Minibinder design against an Acidobacteriota DUF4440 protein

The target is a DUF4440 domain-containing protein from an Acidobacteriota bacterium, and the sequence used may be a single domain of it.

Target sequence: MGASTAAMIRTARARDTGPPRNRISCLYTMAWMRSKGRPHDRNLMREDEQQIHMLFDAGDRALMAADIDALDRVFAEDYVQYDPAGQAFTKQEVLNNLRSGKTRYPVIVSTRREIRLFANFAIVHGSESDEVEAEGKRFAVRYLYMDVVCKRDGRWQIVGSQLVKPEDKEYS

The binder is a 67-residue minibinder with this starting sequence: MRFMRLRDLLRLLEENDDITIRVESVKDGDRRTLDVRVVSPNDPDVTLRFDMDSDDLDNVEVIEVDE

Modelled complex:
């Protein structure tokens, strides 16, 4: 989960393009991902990696439902989010933007989620295809993210995020 | 500054429950990194630097910042 309500509004341009092409693509992506994960799962898959996947799935569900209490549990109290321009937002700024109701995420599809464990913290490098409703418009957004997660008191939480727009990657 | 082997850092992390993690996004020239600073009371701070554009998460820089 790398979606940010504040950063997404500032950096995304709303497009009034209607067709549900994203819905068809999302269904195909989900079917492909299920196929990849079933018959070749390693017997040695680590409990921590499984818990991190569950954390991100819960975060995606909470964001789509605008469930602030659930997101409060997903983000560490010292959570910091960096938008594509490098601006930092606190946990409360991110939650307040969603709490205001100005932004909704009716669709979130994780298209990549790569995890690297370092004992009690991990790096998650991934991408999303989202549908966002903001400022009276609904539009599709794709972005890349890198998240830092940490296990504190037996529980994984997201401690930091850097978001990247795909078009900015082409010019950097 | 002084470099630490990744294996030694992983051992430090496993041995200490009082480690604090701080995250910072850094732009270094044309490169963007996500820096993870590991702070402990008994050891120097160590920074892990992750390149946002790298496809290999095992390719990480380890930097000590308070020595």
């Amino acid at each position: 989960m790398g979606a940010s309500t504040a950063a997404m509004i500032r950096t995304a341009r709303a497009r009034d393009t209607g067709p549900p092409r994203n819905r068809i693509s999302c269904l195909y992506t989900m079917a492909w991902m299920r196929s990849k994960g079933r018959p070749h799962d390693r017997n040695l898959m680590r409990e921590d990696e499984q818990q991190i996947h569950m954390l991100f799935d819960a975060g995606d569900r909470a964001l789509m439902a605008a469930d602030i209490d659930a997101l409060d549990r997903v983000f560490a109290e010292d959570y910091v989010q960096y938008d594509p321009a490098g601006q930092a937002f606190t946990k409360q700024e991110v939650l307040n933007n969603l709490r205001s109701g100005k932004t909704r995420y009716p669709v979130i599809v994780s298209t990549r989620r790569e995890i690297r464990l370092f004992a009690n913290f991990a790096i998650v490098h991934g991408s999303e295809s989202d549908e966002v409703e903001a400022e009276g418009k609904r539009f599709a957004v794709r972005y890349l993210y890198m998240d830092v997660v940490c296990k504190r008191d037996g529980r994984w939480q997201i401690v930091g995020s850097q978001l990247v727009k795909p078009e900015d990657k082409e010019y950097s | 500054m002084r470099f630490m082997r990744l294996r030694d850092l992983l051992r430090l992390l496993e041995e200490n429950d009082d480690i604090t993690i701080r995250v910072e996004s850094v732009k270094d020239g044309d490169r963007r990194t996500l820096d993870v600073r590991v702070v402990s009371p008994n050891d120097p701070d160590v920074t892990l630097r992750f390149d946002m554009d790298s496809d290999d998460l095992d390719n990480v820089e380890v930097i000590e910042v308070d020595e």

The site is a largely hydrophobic set of target strands carrying Y82, F121, I123, M146, V148 and V159, along with the polar E114, R116, H125 and Q162 and the nearby F118 loop. The starting binder covers it with its first helix, three strands and a loop. All structures and binding effects here are model predictions, not experimental findings.

Each variant is compared with the parent sequence, meaning the best design up to that point. Substitutions always refer to the binder.

Variant 1. L12→I, in the first helix, makes no appreciable difference to predicted binding. Neither side chain keeps a steady contact with the target, so although the pose moves, there is no evident packing to gain or lose. The parent sequence keeps L12.

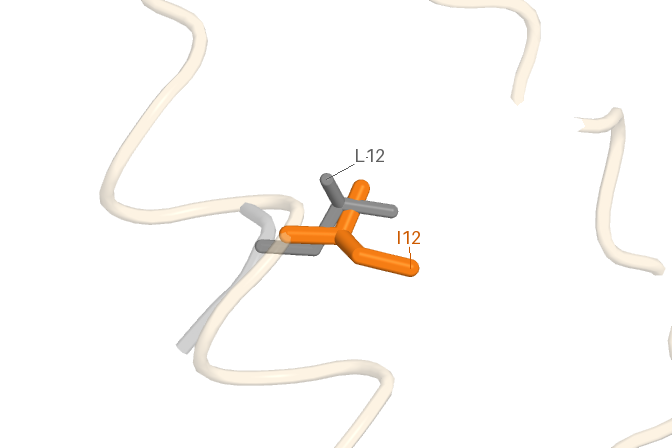
L12→I, with no target residue near enough to draw; close-ups show the old side chain in gray, the new one in orange and target residues in blue. Only one of the repeated predictions is pictured each time, with dashes for its possible hydrogen bonds; the discussion ignores those that don't recur across predictions.

Variant 2. With I21→D, in the first strand, the modelled interaction gets much weaker. I21 lies in light contact with a mostly nonpolar target patch that includes F121, V148, C150 and V159, whereas the aspartate variant has no reliable pose. Burying a carboxylate there is probably too costly, even with target R152 nearby. I21 stays.

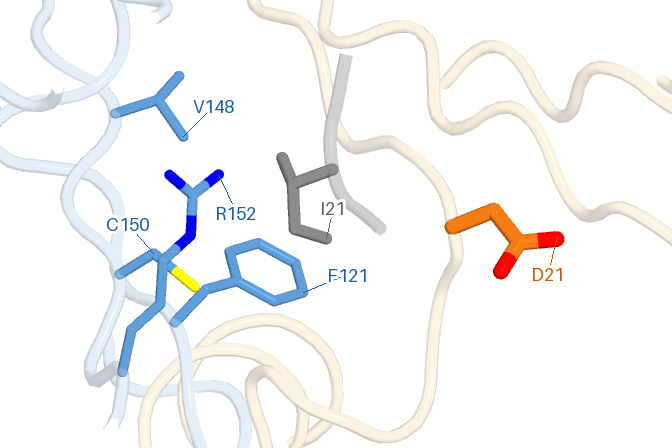
I21→D overlaid on the parent pose, beside target F121, V148, C150 and R152.

Variant 3. R32→D, in the second strand, is expected to hurt badly. The arginine rests against target Q162, and without it the binder cannot be placed with confidence. Aspartate both shortens the side chain and reverses its charge, and either change could be responsible. The substitution is dropped.

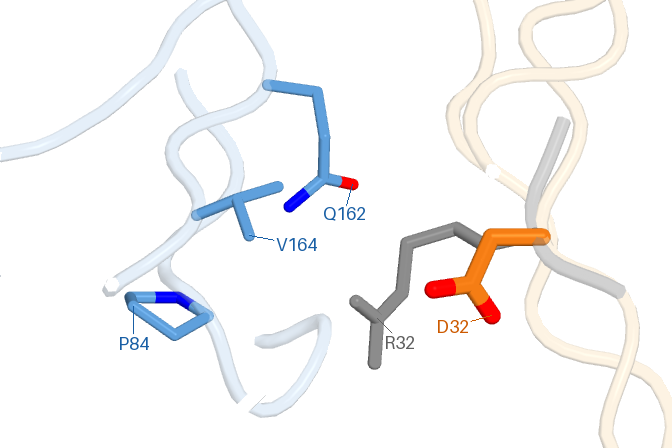
R32→D overlaid on the parent pose, near target P84, Q162 and V164.

Variant 4. The helix substitution L13→V underperforms in silico. Leucine packs against target F118 and F121, while valine meets only N120 in a shifted pose where binder L10 picks up target A119. The shorter side chain seems unable to reach the aromatic pair, and valine is also less suited to a helix. L13 is retained.

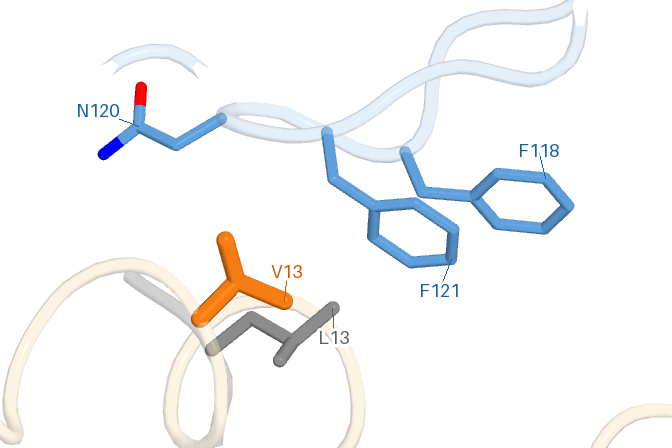
L13→V with target F118, N120 and F121.

Variant 5. V60→F, in the loop ahead of the fourth strand, is predicted to boost binding. Valine has no lasting target contact, but phenylalanine reaches target F118. The pose adjusts and binder L6 loses its own contact with F118, so the aromatic pairing appears to be a worthwhile exchange. This variant becomes the parent sequence.

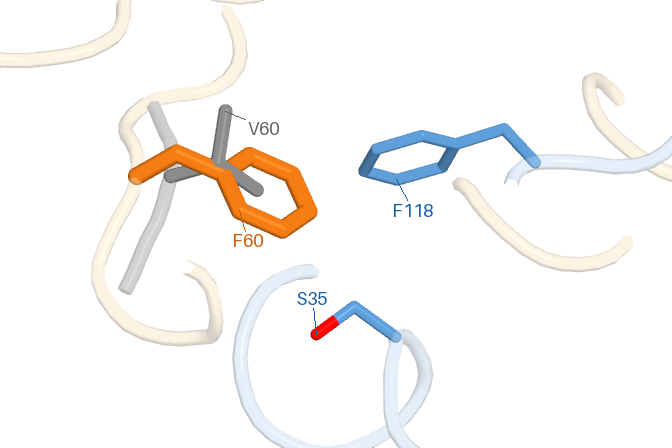
V60→F with target S35 and F118.

Variant 6. L6→Y + K27→G + D55→E is expected to be a far weaker binder. In the parent, helix residue L6 grazes target A31 and R34, loop residue D55 grazes target R112 and H125, and strand residue K27 has no steady partner. The variant yields no dependable pose. A bulky tyrosine could crowd the helix and glycine could loosen the strand, but the effects cannot be separated. None is kept.

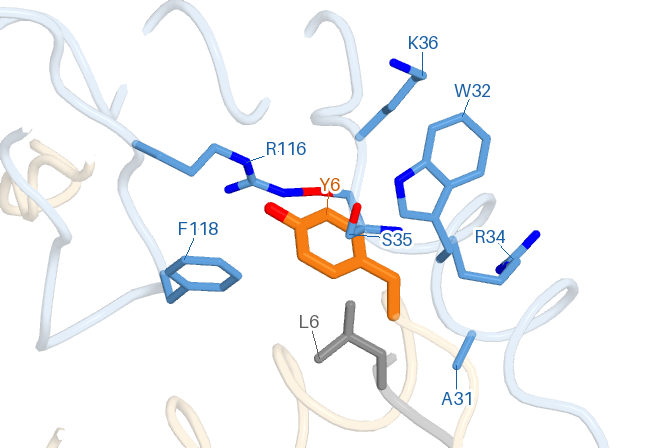
L6→Y overlaid on the parent pose, among target A31, W32, R34 and F118.

Variant 7. L57→V, in the loop after the third strand, is predicted to diminish binding. Leucine lies across target E114, R116, I123 and H125. Valine keeps the polar residues but loses I123, while the shifted pose brings binder L13 onto target F118. Valine probably fills this spot less completely, and the parent sequence is unchanged.

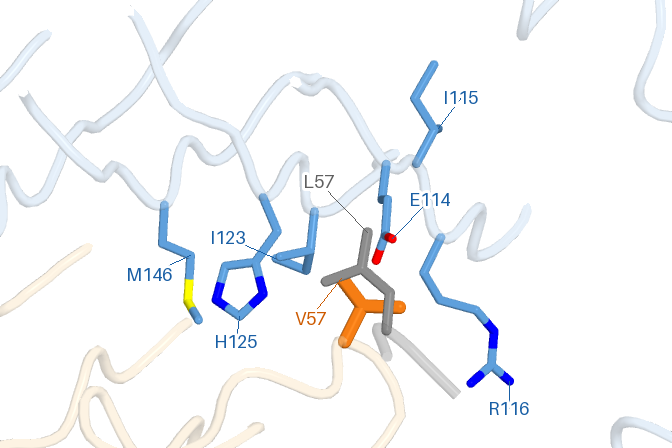
L57→V with target E114, R116, I123 and H125.

Variant 8. L57→Y weakens the modelled interaction. Tyrosine touches target E114 and H125 but gives up R116 and I123, and binder L6 returns to target F118 as the pose moves. With both a smaller and a larger residue falling short, the spot seems to select for shape more than bulk. Leucine stays.

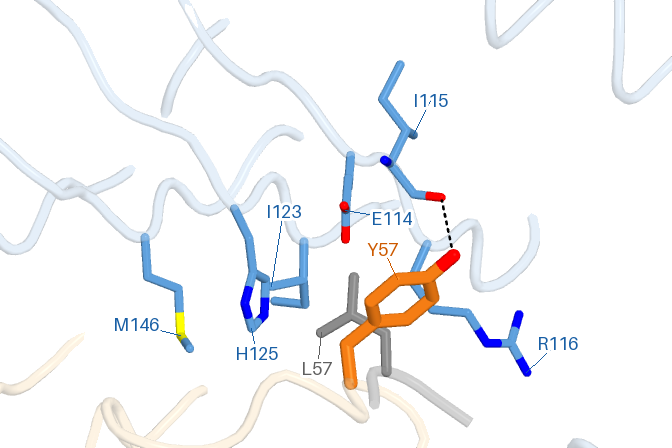
L57→Y with target E114, R116, I123 and H125.

Variant 9. V23→I + D28→M + D55→K performs about the same as the parent in silico. In the first strand, I23 keeps valine's packing on target V148, V159 and G160 and adds a backbone hydrogen bond to Y82, while position 28 stays off the target. Loop residue 55 trades a light touch on target R112 and H125 for one on E114. Binder N16, I19 and M52 also gain contacts in the shifted pose, yet no net benefit follows, and the set is not carried forward.

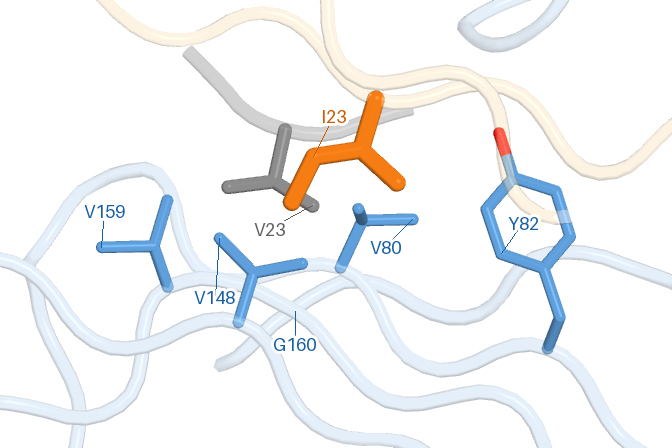
V23→I with target Y82, V148, V159 and G160.

Variant 10. The loop substitution D58→N is expected to neither help nor hurt. Aspartate's salt bridge with target R116 becomes a hydrogen bond from asparagine. A neutral polar partner apparently serves this arginine about as well as a charged one. The parent sequence keeps D58.

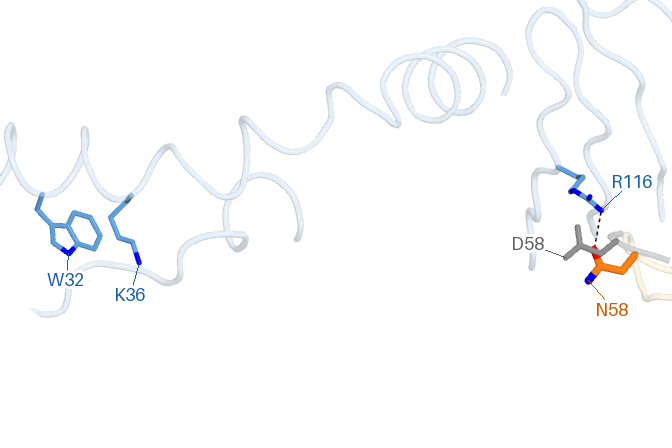
D58→N with target W32, K36 and R116.

Variant 11. I21→V outperforms the parent in silico. Isoleucine now packs on target F121 and C150, and valine keeps both while adding V159. Binder L13 also gains target F118, and the backbone of binder I19 hydrogen-bonds to target N120. A slightly smaller side chain may let the strand settle more snugly while preserving the nonpolar character that aspartate lacks. V21 joins F60 in the parent sequence.

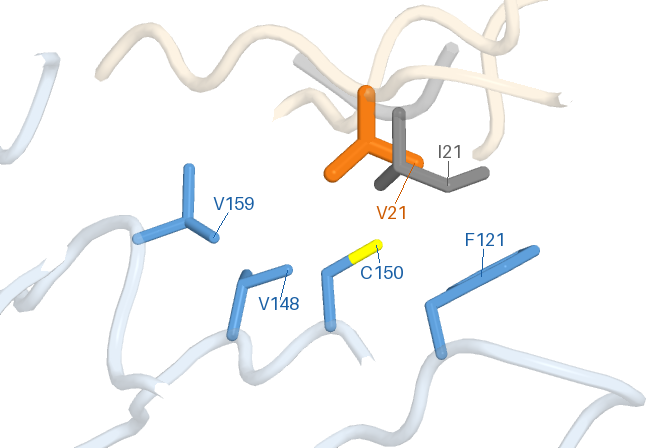
I21→V with target F121, V148, C150 and V159.

Variant 12. L57→P is expected to hurt. Leucine spans target E114, R116 and H125 in this parent, but proline retains only H125. Its ring has little reach and restricts the loop backbone, either of which could account for the loss. It is not adopted.

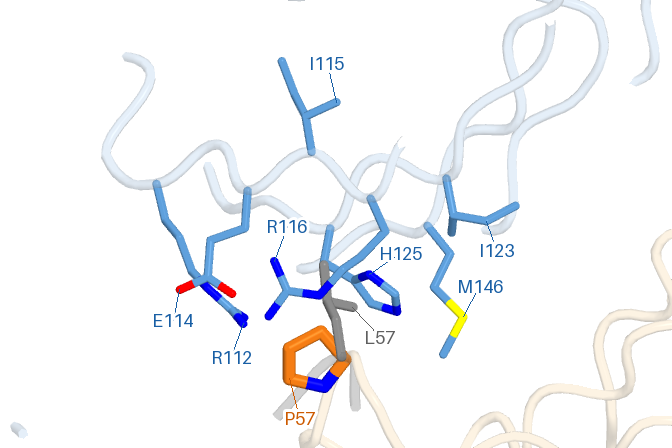
L57→P with target E114, R116, H125 and their neighbours.

Variant 13. R32→L + D55→S + D58→F is predicted to diminish binding sharply. Strand residue 32 exchanges a hydrogen bond to the backbone of target A85 for packing on Q162. In the loop, S55 loses aspartate's faint contacts, and F58 lies against target R34 and R116 without the salt bridge. The backbone bond to target N120 moves from binder I19 to N16, and binder L34 and L48 lose target Q162 and F118, respectively. Removing polar anchors is a plausible cause, though no single substitution can be blamed. All are discarded.

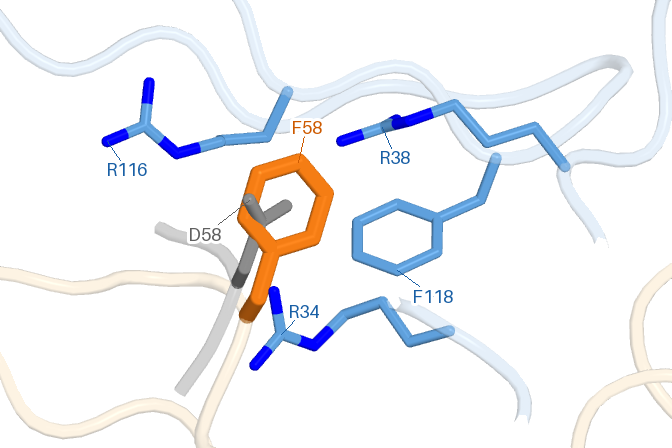
D58→F with target R34, R38, R116 and F118.

Variant 14. With V21→S + V65→W + D66→W, the modelled interaction becomes far weaker. No trustworthy pose remains. V21 packs on target F121, C150 and V159 in the parent, whereas tail residues V65 and D66 have no steady contacts. A polar serine on that patch is the natural suspect, given the aspartate result, but the tryptophans may contribute. The parent sequence stands.

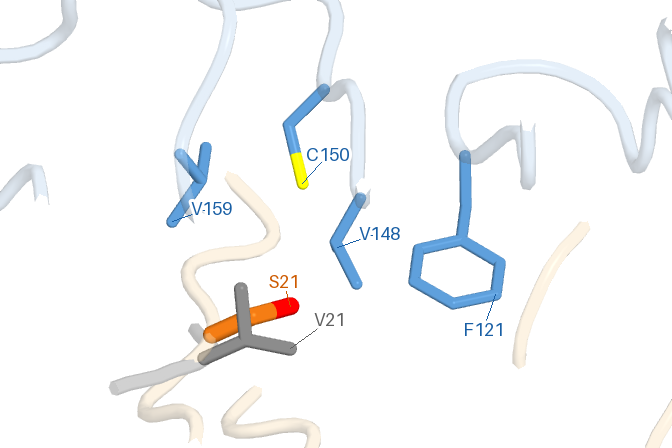
V21→S with target F121, V148, C150 and V159.

Variant 15. R2→Q + L57→F + E61→K underperforms in silico. Position 2, at the N-terminus, stays clear of the target, and position 61, in the fourth strand, loses a marginal contact with target R23. F57 packs on target H125 and M146 and makes a backbone hydrogen bond to R116, in place of leucine's packing across E114, R116 and H125. The outcome echoes tyrosine at 57, although the ring's effect is not isolated here. None is retained.

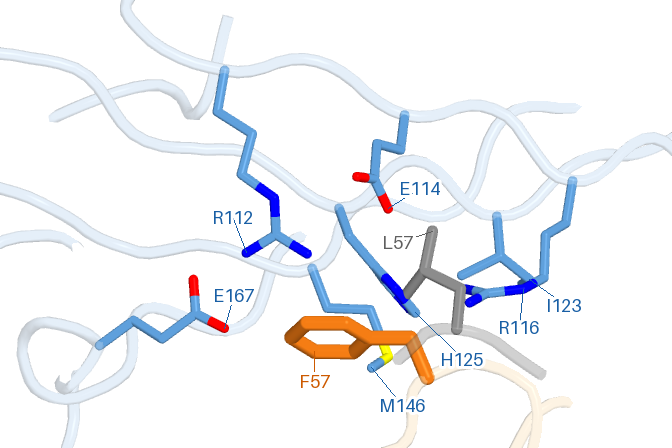
L57→F with target E114, R116, H125 and M146.

Variant 16. E14→A + I19→A + M52→L is expected to be a stronger binder. In the helix, A14 brushes target W32 and A119, where glutamate had no steady contact. In the loops, A19 preserves the backbone bond to target N120, and L52 packs on target M146 and Q162 as methionine did. The gains come mainly elsewhere: binder L10 meets target A31, binder L13 forms a backbone-to-backbone hydrogen bond with target A119, and the backbone of binder D17 bonds to N120. Smaller side chains may let the helix and its loop sit closer, but credit belongs to the set, which enters the parent sequence whole.

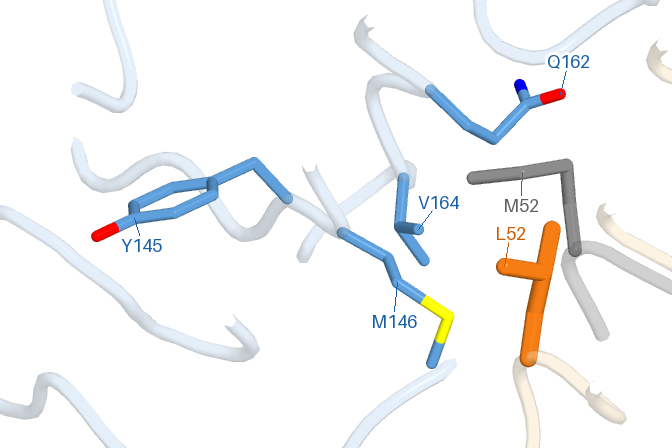
M52→L with target Y145, M146, Q162 and V164.

Variant 17. D8→E + L57→P + V65→E is predicted to diminish binding. Helix position 8 remains off the target, and tail position 65 loses a slight contact with target R21. P57 touches target E114 and bonds to R116 through its backbone, but loses H125. Binder L10 also leaves target A31, and binder R49 comes close to the like-charged target R21. Proline alone could be enough to explain the decline, given variant 12. The set is dropped.

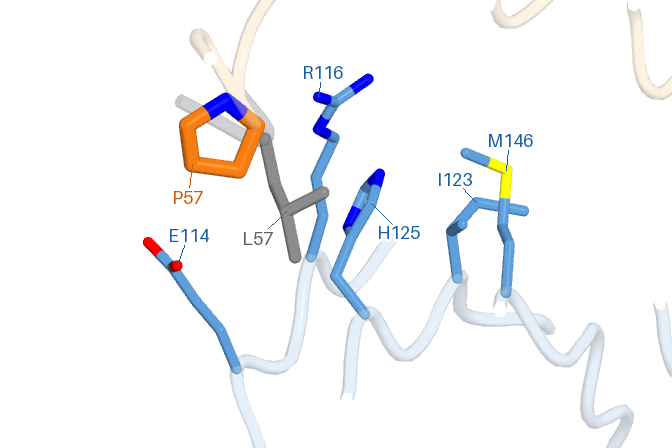
L57→P with target E114, R116, I123, H125 and M146.

Variant 18. L57→P, made alone on the current parent, weakens the modelled interaction. Proline keeps target R116 and H125 but not E114. Binder D58 gains target S25, while binder L10, L13 and F50 lose their respective links to target A31, A119 and F118. Proline's contacts differ from one model to the next, yet they never match leucine's packing. L57 is kept.

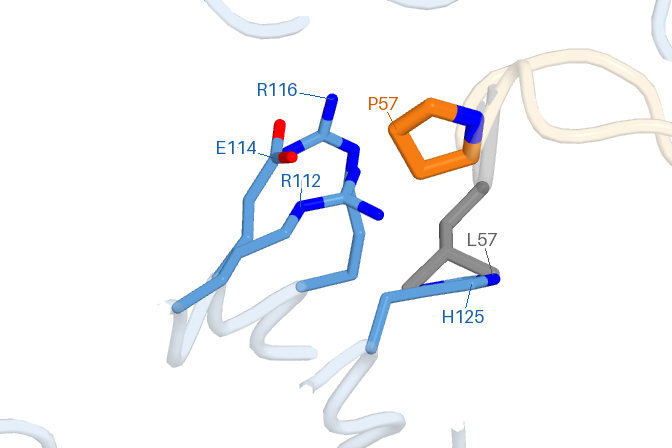
L57→P with target R112, E114, R116 and H125.

Variant 19. L12→I leaves predicted binding essentially unchanged. Either side chain only skims target A119 from the helix. As the pose shifts, binder L52 and D58 gain target V164 and R34, respectively, and binder L10 loses target A31. As in variant 1, this peripheral position seems indifferent to the swap, and L12 stays.

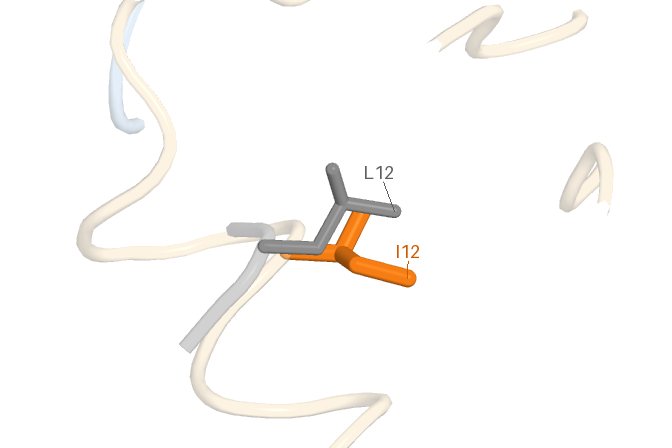
L12→I, with no target residue close enough to be shown.

The best design overall is variant 16, which carries E14→A + I19→A + I21→V + M52→L + V60→F. It is expected to be a far stronger binder than the starting design, and its interface is modelled with confidence.

Final sequence: MRFMRLRDLLRLLAENDDATVRVESVKDGDRRTLDVRVVSPNDPDVTLRFDLDSDDLDNFEVIEVDE

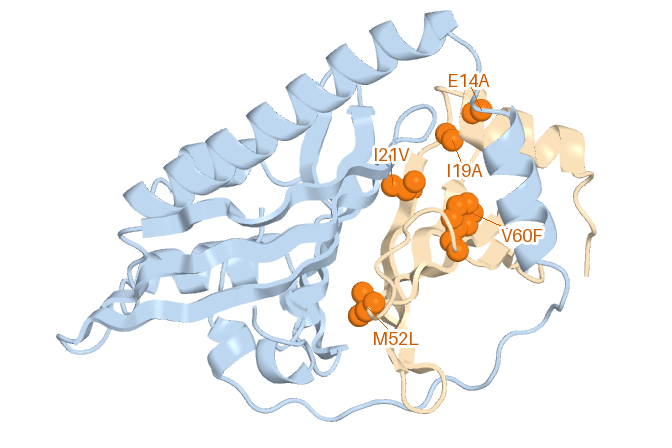
The final complex, with the target in pale blue, the binder in pale orange and side chains that differ from the start as orange spheres.

The predictions favor a binder that covers the target's strands with nonpolar side chains. Binder V21, V23, L34, V36, V38, L48, F50 and L52 together cover target F121, I123, M146, V148, C150 and V159, although most were never varied. Position 21 does best with a compact hydrophobic residue, valine ahead of isoleucine. Target F118 is well served by phenylalanine at binder 60 and leucine at 13. In the final model, binder L6, L9, L10 and L13 also pack against the target helix carrying Y28, A31 and W32, and the binder backbone hydrogen-bonds to target A119 and N120. Alanines at 14 and 19 and leucine at 52 are supported only as a group.

Around that core, the predictions favor leucine at binder 57, across target E114, R116 and H125. They also favor keeping arginine at 32, which bonds to the backbone of target A85, and either aspartate or asparagine at 58 as a partner for target R116. The changes to avoid are aspartate at 21 or 32, valine at 13, and valine, tyrosine or proline at 57. Serine at 21, leucine at 32 and phenylalanine at 57 or 58 are suspect, but appear only in combinations. Extra contacts alone are a poor guide, since a variant can gain several with no predicted benefit.